# Designing a minibinder against a glycerophosphodiester phosphodiesterase

The target is a glycerophosphodiester phosphodiesterase family protein from Eubacteriales.

Target sequence: MGDTKIWAHRGASEYAPENTLEAFELAVAQGADGVELDVQLTKDGELVVIHDETIDRTSNGRGNVIEYTLKELKNFNFNCSNPNYVYAEIPTLKEVYELLKPTNLIINVELKTGIIFYEGIEEKVLKLSKDMDFEDRVIYSSFNHYTIKKIKELNNKARTGLLYCDGWIGILEYAKN

Starting binder: MKITLVEDTPNYELSKVEFDDPDGGPVVIFLAKPKKPLTKEDFKEMKSLADKEVDEENPVIYV

Folding the sequences together gives this model.
């Protein structure tokens, strides 16, 4: 007991564009024990890593994530939270798993289901984690209690966290209670 | 919610955050606000500081 962990919120987002592969790479280089990230669905059902339901704050584009295909989203520059980076693309969750596969980092995956009810997002995240052998490395979090309940229903061994505060503070284990 | 400054160095600011989980009782986490790009040595120092603030559970530092 007593081994404190460091999780990088949206990656090393003070020094790289938030929720990008660049931010996650930097978190690994800094020696973080994990990352926290946010997932949403595209129009064509792809899992993308972005905090807001819109692309306006973090990219040179405008509009709702759900109204774009993955291909369309890859055409925007997602560097706006740190313009010292000339270019950054929106990652898929799969791309983040591929990046982190050779590491030992834990991944806190926040499902953004409080505003838009993304049909099938829970199944998609669980399936991806299983297919890539990440089940022991992922903690699923959400502010939506029904999302956490559904994840546990679909996989009762899933590690979950229910978020109680807005922003970057998370709760590690809802189901343990 | 109670927020207490743990350490303020040239490289970062580390705070302790305490709140009640409605179902699980008191929770402690830590927040680090970097002032410069952090090194592995900075992470090691922050972990040591956080470990001294609690006796149980493995708390998490969010950076």
């Amino acid at each position: 007991m007593g081994d404190t962990k460091i999780w990088a919120h949206r990656g090393a987002s003070e020094y790289a564009p938030e929720n990008t592969l660049e931010a996650f790479e930097l978190a690994v280089a800094q020696g973080a024990d994990g990352v926290e990230l946010d997932v949403q669905l595209t129009k064509d059902g792809e899992l993308v890593v972005i905090h807001d339901e819109t692309i306006d704050r973090t990219s040179n584009g405008r509009g709702n994530v759900i109204e774009y295909t993955l291909k369309e989203l890859k055409n925007f520059n997602f560097n706006c939270s740190n313009p010292n980076y000339v270019y950054a693309e929106i990652p898929t969750l799969k791309e983040v798993y591929e990046l982190l596969k050779p590491t030992n980092l834990i991944i806190n995956v926040e499902l953004k289901t409080g505003i838009i009810f993304y049909e099938g997002i829970e199944e998609k995240v669980l399936k991806l984690s299983k297919d890539m052998d990440f089940e022991d490395r992922v903690i699923y979090s959400s502010f939506n209690h029904y999302t956490i309940k559904k994840i546990k229903e679909l996989n009762n061994k899933a590690r979950t966290g229910l978020l109680y505060c807005d922003g970057w503070i998370g709760i590690l284990e809802y189901a343990k209670n | 919610m109670k927020i207490t400054l743990v350490e303020d160095t040239p490289n970062y600011e580390l705070s302790k955050v305490e709140f009640d989980d409605p179902d699980g009782g008191p929770v402690v986490i830590f927040l680090a606000k970097p002032k410069k790009p952090l090194t592995k040595e900075d992470f090691k120092e922050m972990k040591s500081l956080a470990d001294k603030e609690v006796d149980e559970e493995n708390p998490v530092i969010y950076v």

Every structure and binding outcome here is computed by a predictive model rather than measured.

## The last strand and the helix

Mutant 1. In the starting binder, our first baseline, V60 on the last strand rests against target W7, while loop residue D23 has no steady contact. With D23E and V60K, would you predict a stronger or weaker binder?

Result: Weaker. The model cannot place the mutant reliably. A charged lysine may suit the tryptophan poorly, though D23E could contribute.

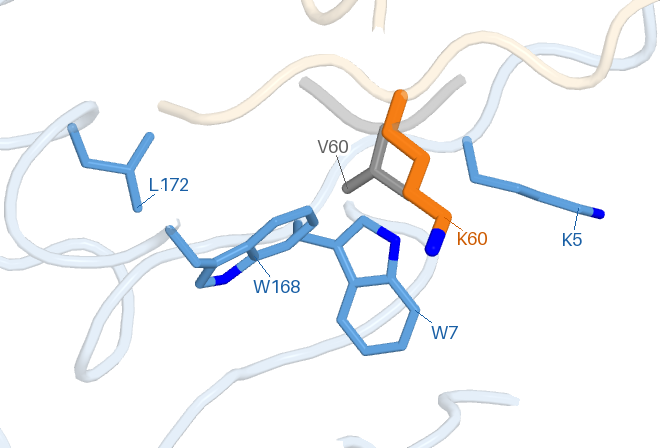
V60K, with the old side chain gray, the new one orange, and target K5, W7, W168 and L172 blue. The close-ups each come from a single predicted structure, whose polar contacts are dashed; the discussion ignores those that don't recur across predictions.

Mutant 2. Binder I61 touches target T4 and I6 and pairs its backbone with target K5 and W7; binder A32 has no steady partner. Is the A32I, I61K mutant expected to keep, gain or lose binding?

Result: Likely to lose a great deal. No convincing pose emerges, plausibly because lysine puts charge into a hydrophobic contact.

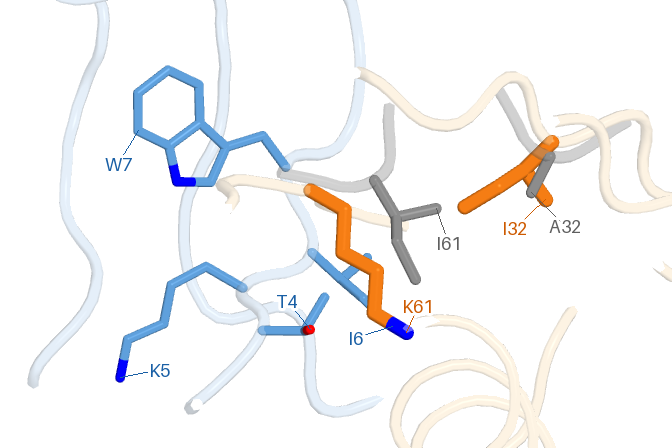
I61K and A32I laid onto the baseline pose, beside target T4, K5, I6 and W7.

Mutant 3. On the binder's helix, K40 touches target G31, while K47 lies against target T4 and I6 and forms a salt bridge with target D33. Loop residue E56 has no steady contact. Is the predicted effect of K40R, K47D and E56D on affinity positive, negative or null?

Result: Strongly negative, with no dependable pose. Repulsion between the new D47 and target D33 is a likely cause.

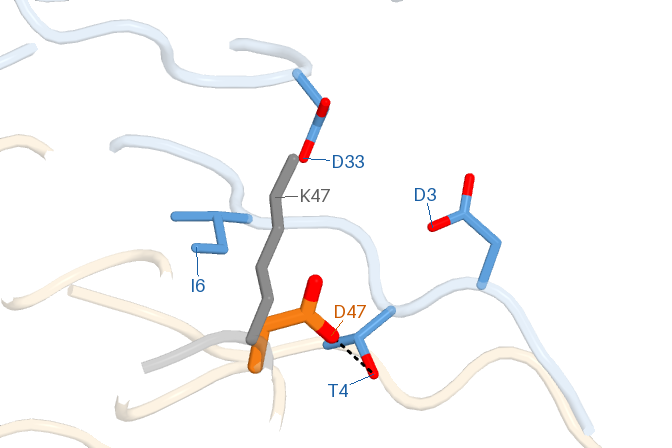
K47D near target D3, T4, I6 and D33.

## The third strand and nearby contacts

Mutant 4. On the binder's third strand, I29 grazes target I169 and G170, and A32 lacks a partner. Would the I29A, A32R mutant be predicted to bind less well than the baseline?

Result: Yes, far less well, and its placement is uncertain. Such sparse contacts do not explain the loss; the binder's own fold may suffer.

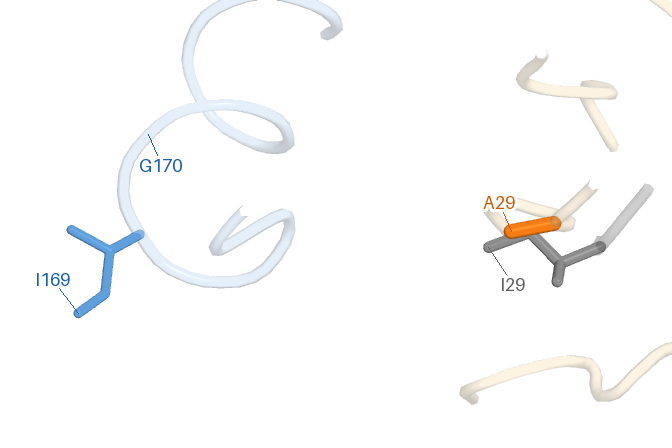
I29A near target I169 and G170.

Mutant 5. Binder loop residue K36 hydrogen-bonds through its backbone to target Y15, and binder Y62 leans on target W7. Would K36D with Y62H give a stronger or weaker predicted binder?

Result: Neither, so the baseline stays. D36 keeps the bond, which needs no particular side chain, and H62 meets target I169 instead.

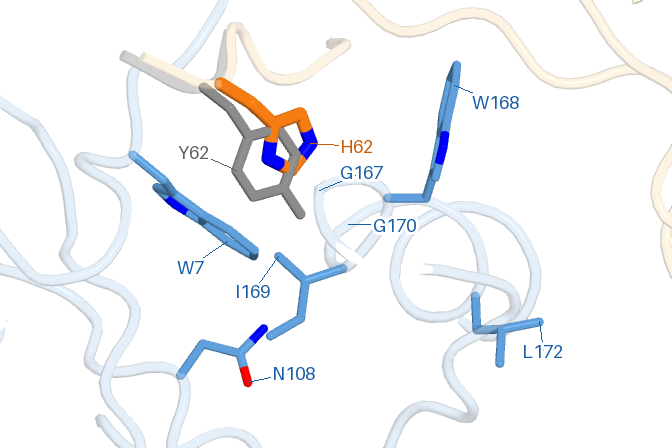
Y62H near target W7, W168 and I169.

Mutant 6. Binder L31 sits against target W168, while its neighbor A32 makes no steady contact. Should L31D with A32L be expected to keep, gain or lose binding?

Result: Likely to lose heavily, with no reliable pose. Aspartate may be a poor partner for tryptophan. However, every mutant replacing binder A32 has fared badly, so bulk there is also suspect.

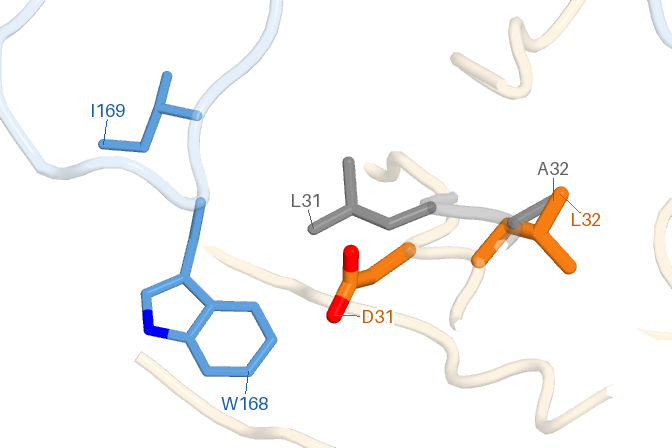
L31D and A32L near target W168 and I169.

## The helix and its flanking loops

Mutant 7. Binder K47 bridges to target D33, and loop residue N58 touches target D3. Is the computed effect of K47R and N58S on affinity positive, negative or null?

Result: Positive, and both enter the baseline. R47 keeps the salt bridge and adds hydrogen bonds to the backbone of target T4 and G31, while S58 bonds to that of target D3. Arginine's several donors probably suit this site, though either substitution could supply the gain.

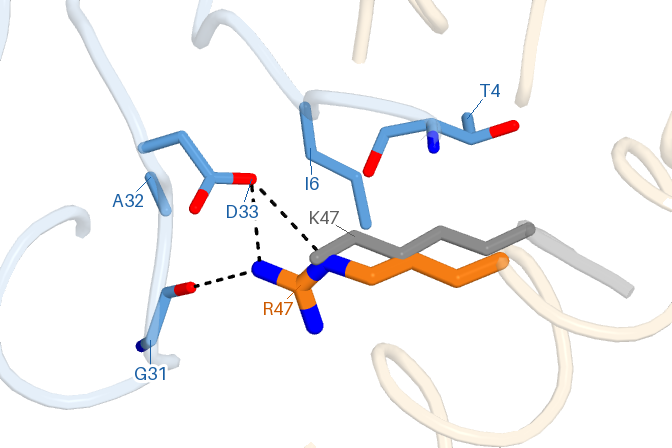
K47R among target T4, I6, G31 and D33.

Mutant 8. Binder P37 touches target Y15, the backbone of L38 bonds to target Q30, and Y62 contacts target W7, W168 and L172. With P37L, L38E and Y62F, would predicted binding fall below the baseline's?

Result: No, it is about equal, and the baseline stands. L37 and E38 both engage target Y15, and F62 retains target W7. The tyrosine hydroxyl seems dispensable in this pose.

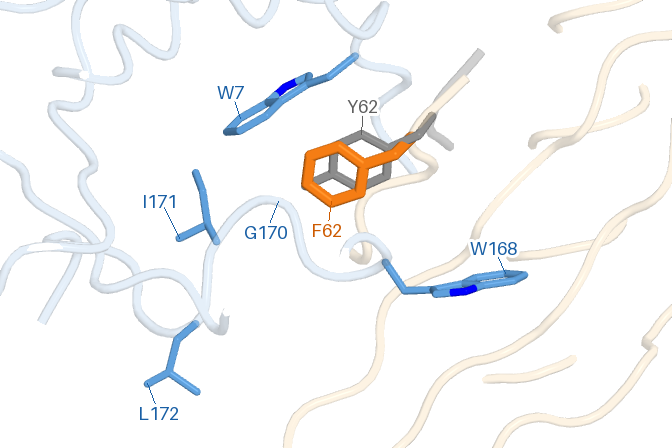
Y62F near target W7, W168 and L172.

## The sheet and its edge

Mutant 9. On the binder's sheet, F19 contacts target G167, W168 and I171, and K33 touches target A175. Would you predict a stronger or weaker binder from F19L and K33F?

Result: Weaker. L19 only brushes target I171, and F33 meets target L172. The smaller leucine probably covers this hydrophobic patch less fully.

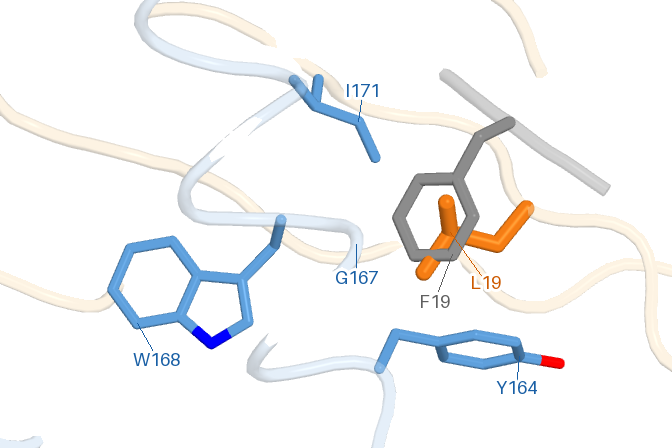
F19L near target G167, W168 and I171.

Mutant 10. Binder loop residue P22 touches target Y164. On the last strand, P59 touches target T4 and pairs with the backbone of target K5. Is the P22V, P59S mutant expected to keep, gain or lose binding?

Result: Likely to gain, and both are carried forward. V22 has no steady contact, while S59 hydrogen-bonds to target W7. Binder S58 and V60 now pair with target K5, suggesting that the strand has slipped by one residue. Removing the rigid proline at 59 may permit this new register.

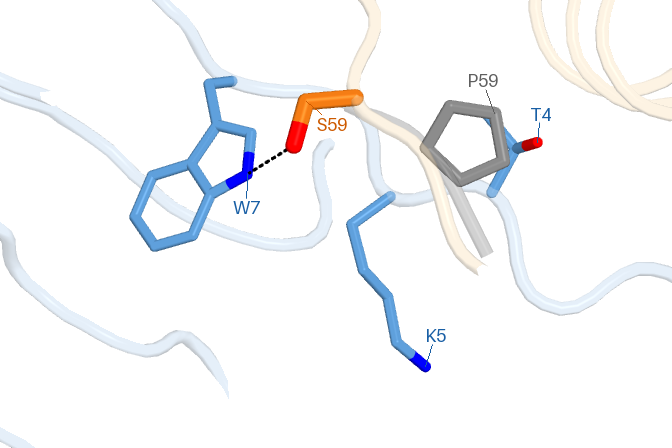
P59S beside target T4, K5 and W7.

Mutant 11. Binder V17, on the second strand, touches target I171; K40 shares a backbone hydrogen bond with target Q30 and touches target G31. Is the modelled effect of V17N and K40R on affinity positive, negative or null?

Result: Negative. The binder shifts, with N17 against target W168 and R40 bonding to the backbone of target V28 and A29. Binder S59 replaces S58 opposite target K5, so the added bonds may come at the expense of the new register.

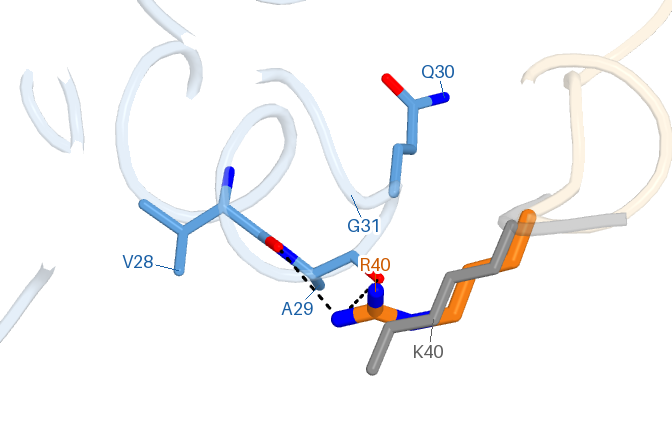
K40R near target V28, A29, Q30 and G31.

Mutant 12. Binder V60 now pairs with target K5 and W7 and rests on target I6. Binder I29 touches target I171, and V63 touches target E14. Would I29M, V60A and V63L be expected to weaken binding?

Result: Yes, greatly. M29 and A60 hardly reach the target. L63 contacts target I6 and pairs with target W7 and H9, as V63 originally did. The strand appears to slip back, perhaps because alanine is too small to anchor it.

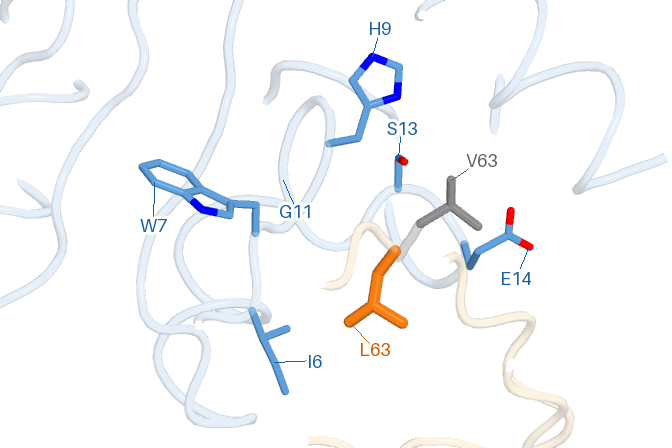
V63L near target I6, W7, H9 and E14.

Mutant 13. On the binder's third strand, L31 contacts target I171 and A175, while G25 has no steady partner. With G25E and L31R, is the predicted binder stronger or weaker?

Result: Weaker. The pose moves, R31 lies against target W168, and E25 skims target K176. The nonpolar patch probably accommodates leucine better than a charged residue.

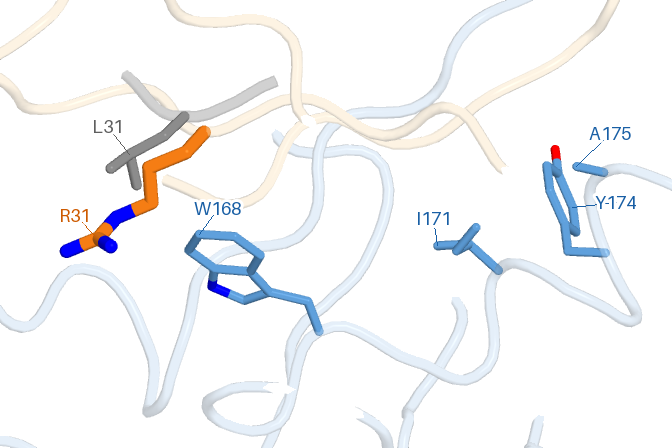
L31R near target W168, I171, Y174 and A175.

## The helix ends and the binder's tail

Mutant 14. Binder helix residue D51 hydrogen-bonds to target G2 and T4. Binder K33 touches target A175, and E57 touches target D3. Is the K33L, D51E, E57R mutant expected to keep, gain or lose binding?

Result: Likely to lose substantially, with no trustworthy pose. Glutamate's extra length may spoil the hydrogen bonds at 51, but the three effects cannot be separated.

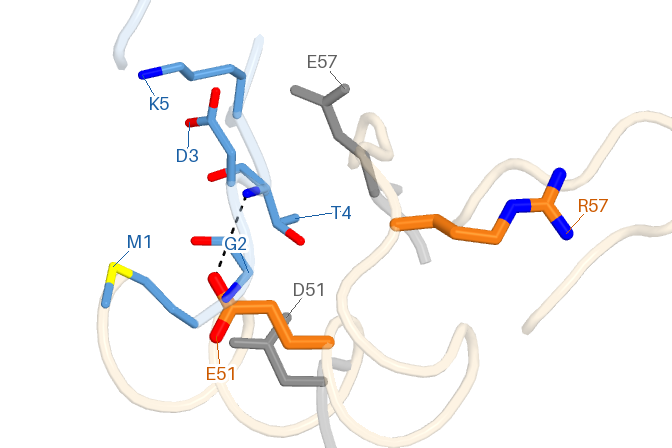
D51E and E57R near target G2, D3 and T4.

Mutant 15. Binder F19 contacts target G167 and I171, while L38 and K40 both bond through their backbones to target Q30. Is the predicted effect of F19Y, L38F and K40M on affinity positive, negative or null?

Result: Strongly negative. Y19 retains target I171, F38 meets target Y15, and M40 touches target G31. The binder shifts, losing both bonds to target Q30 and the pairing of S58 with target K5, which together may explain the drop.

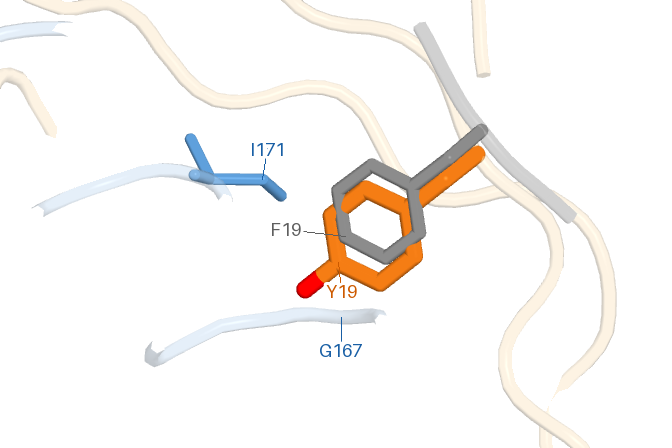
F19Y near target G167 and I171.

Mutant 16. Binder K40 sits by target Q30 and G31, V60 rests on target I6, and V63 touches target E14. Would the K40P, V60I, V63Q mutant be predicted to bind less well than the baseline?

Result: No, better, and all three are kept. I60 preserves the strand pairing and contacts target T4 as well as I6. P40 rests on target Q30, and Q63 on target L172. Isoleucine may fill its site more completely, and proline often suits a helix's start, though neither is tested alone.

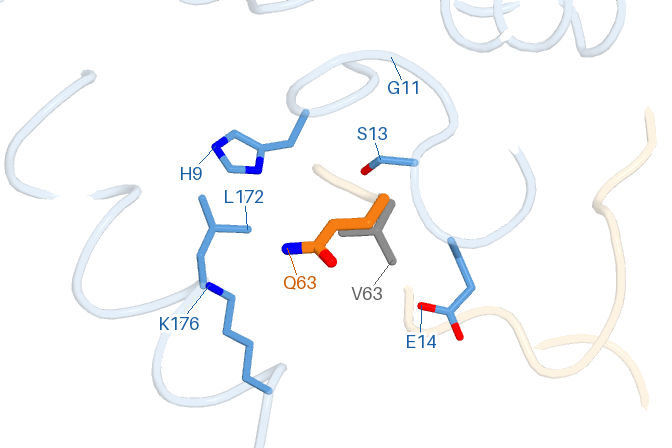
V63Q near target E14, L172 and K176.

Mutant 17. Binder Y62 now nestles among target I6, W7, A8, A12 and Q30, with a side-chain hydrogen bond to that glutamine. Binder E56 has no steady contact. Is the E56L, Y62F mutant expected to keep, gain or lose binding?

Result: Likely to lose. F62 keeps the packing and backbone pairing but cannot bond to target Q30, while L56 remains unengaged. Unlike in mutant 8, the hydroxyl appears to matter, probably because the changed register gives it a partner.

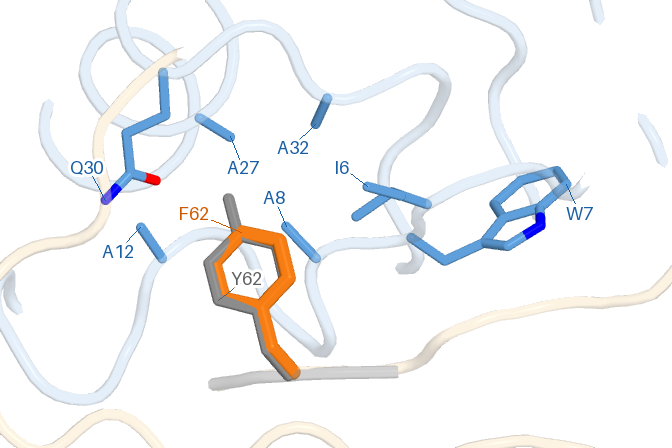
Y62F among target I6, W7, A8, A12, Q30 and A32.

## The whole interface

The best design is mutant 16, predicted to bind far better than the start, with a confidently modelled interface. It carries P22V, K40P, K47R, N58S, P59S, V60I and V63Q.

Final binder: MKITLVEDTPNYELSKVEFDDVDGGPVVIFLAKPKKPLTPEDFKEMRSLADKEVDEESSIIYQ

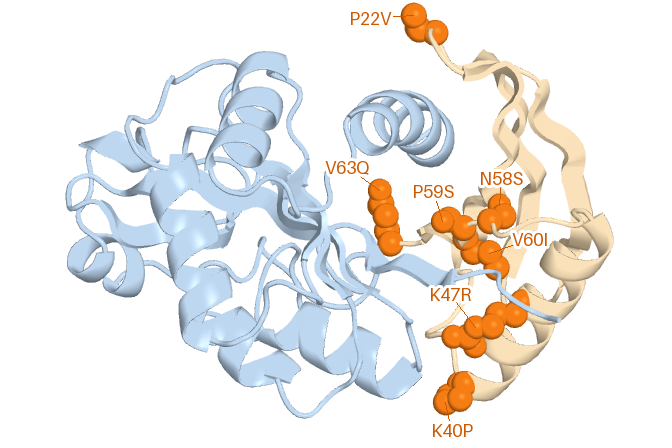
The final complex, with the target pale blue, the binder pale orange and the changed side chains as orange spheres.

The predictions favor a binder strand paired with target K5, W7 and H9. In the preferred register, it has serines at 58 and 59, isoleucine at 60 against target T4 and I6, and tyrosine at 62 bonding to target Q30.

On the binder's helix, they favor arginine at 47 beside target D33 and aspartate at 51 beside target T4, and they accommodate proline at 40. Binder F43, never varied, covers target I6 and Q30 through A32. On the sheet, hydrophobic residues at 17, 29 and 31 suit target W168 and I171.

Although the substitutions come in groups, the predictions argue against charge at binder 31 or in the last strand's hydrophobic positions, an acid at 47, smaller side chains at 19, 29 or 60, added bulk at 32, and removing the hydroxyl of Y62 once it reaches target Q30.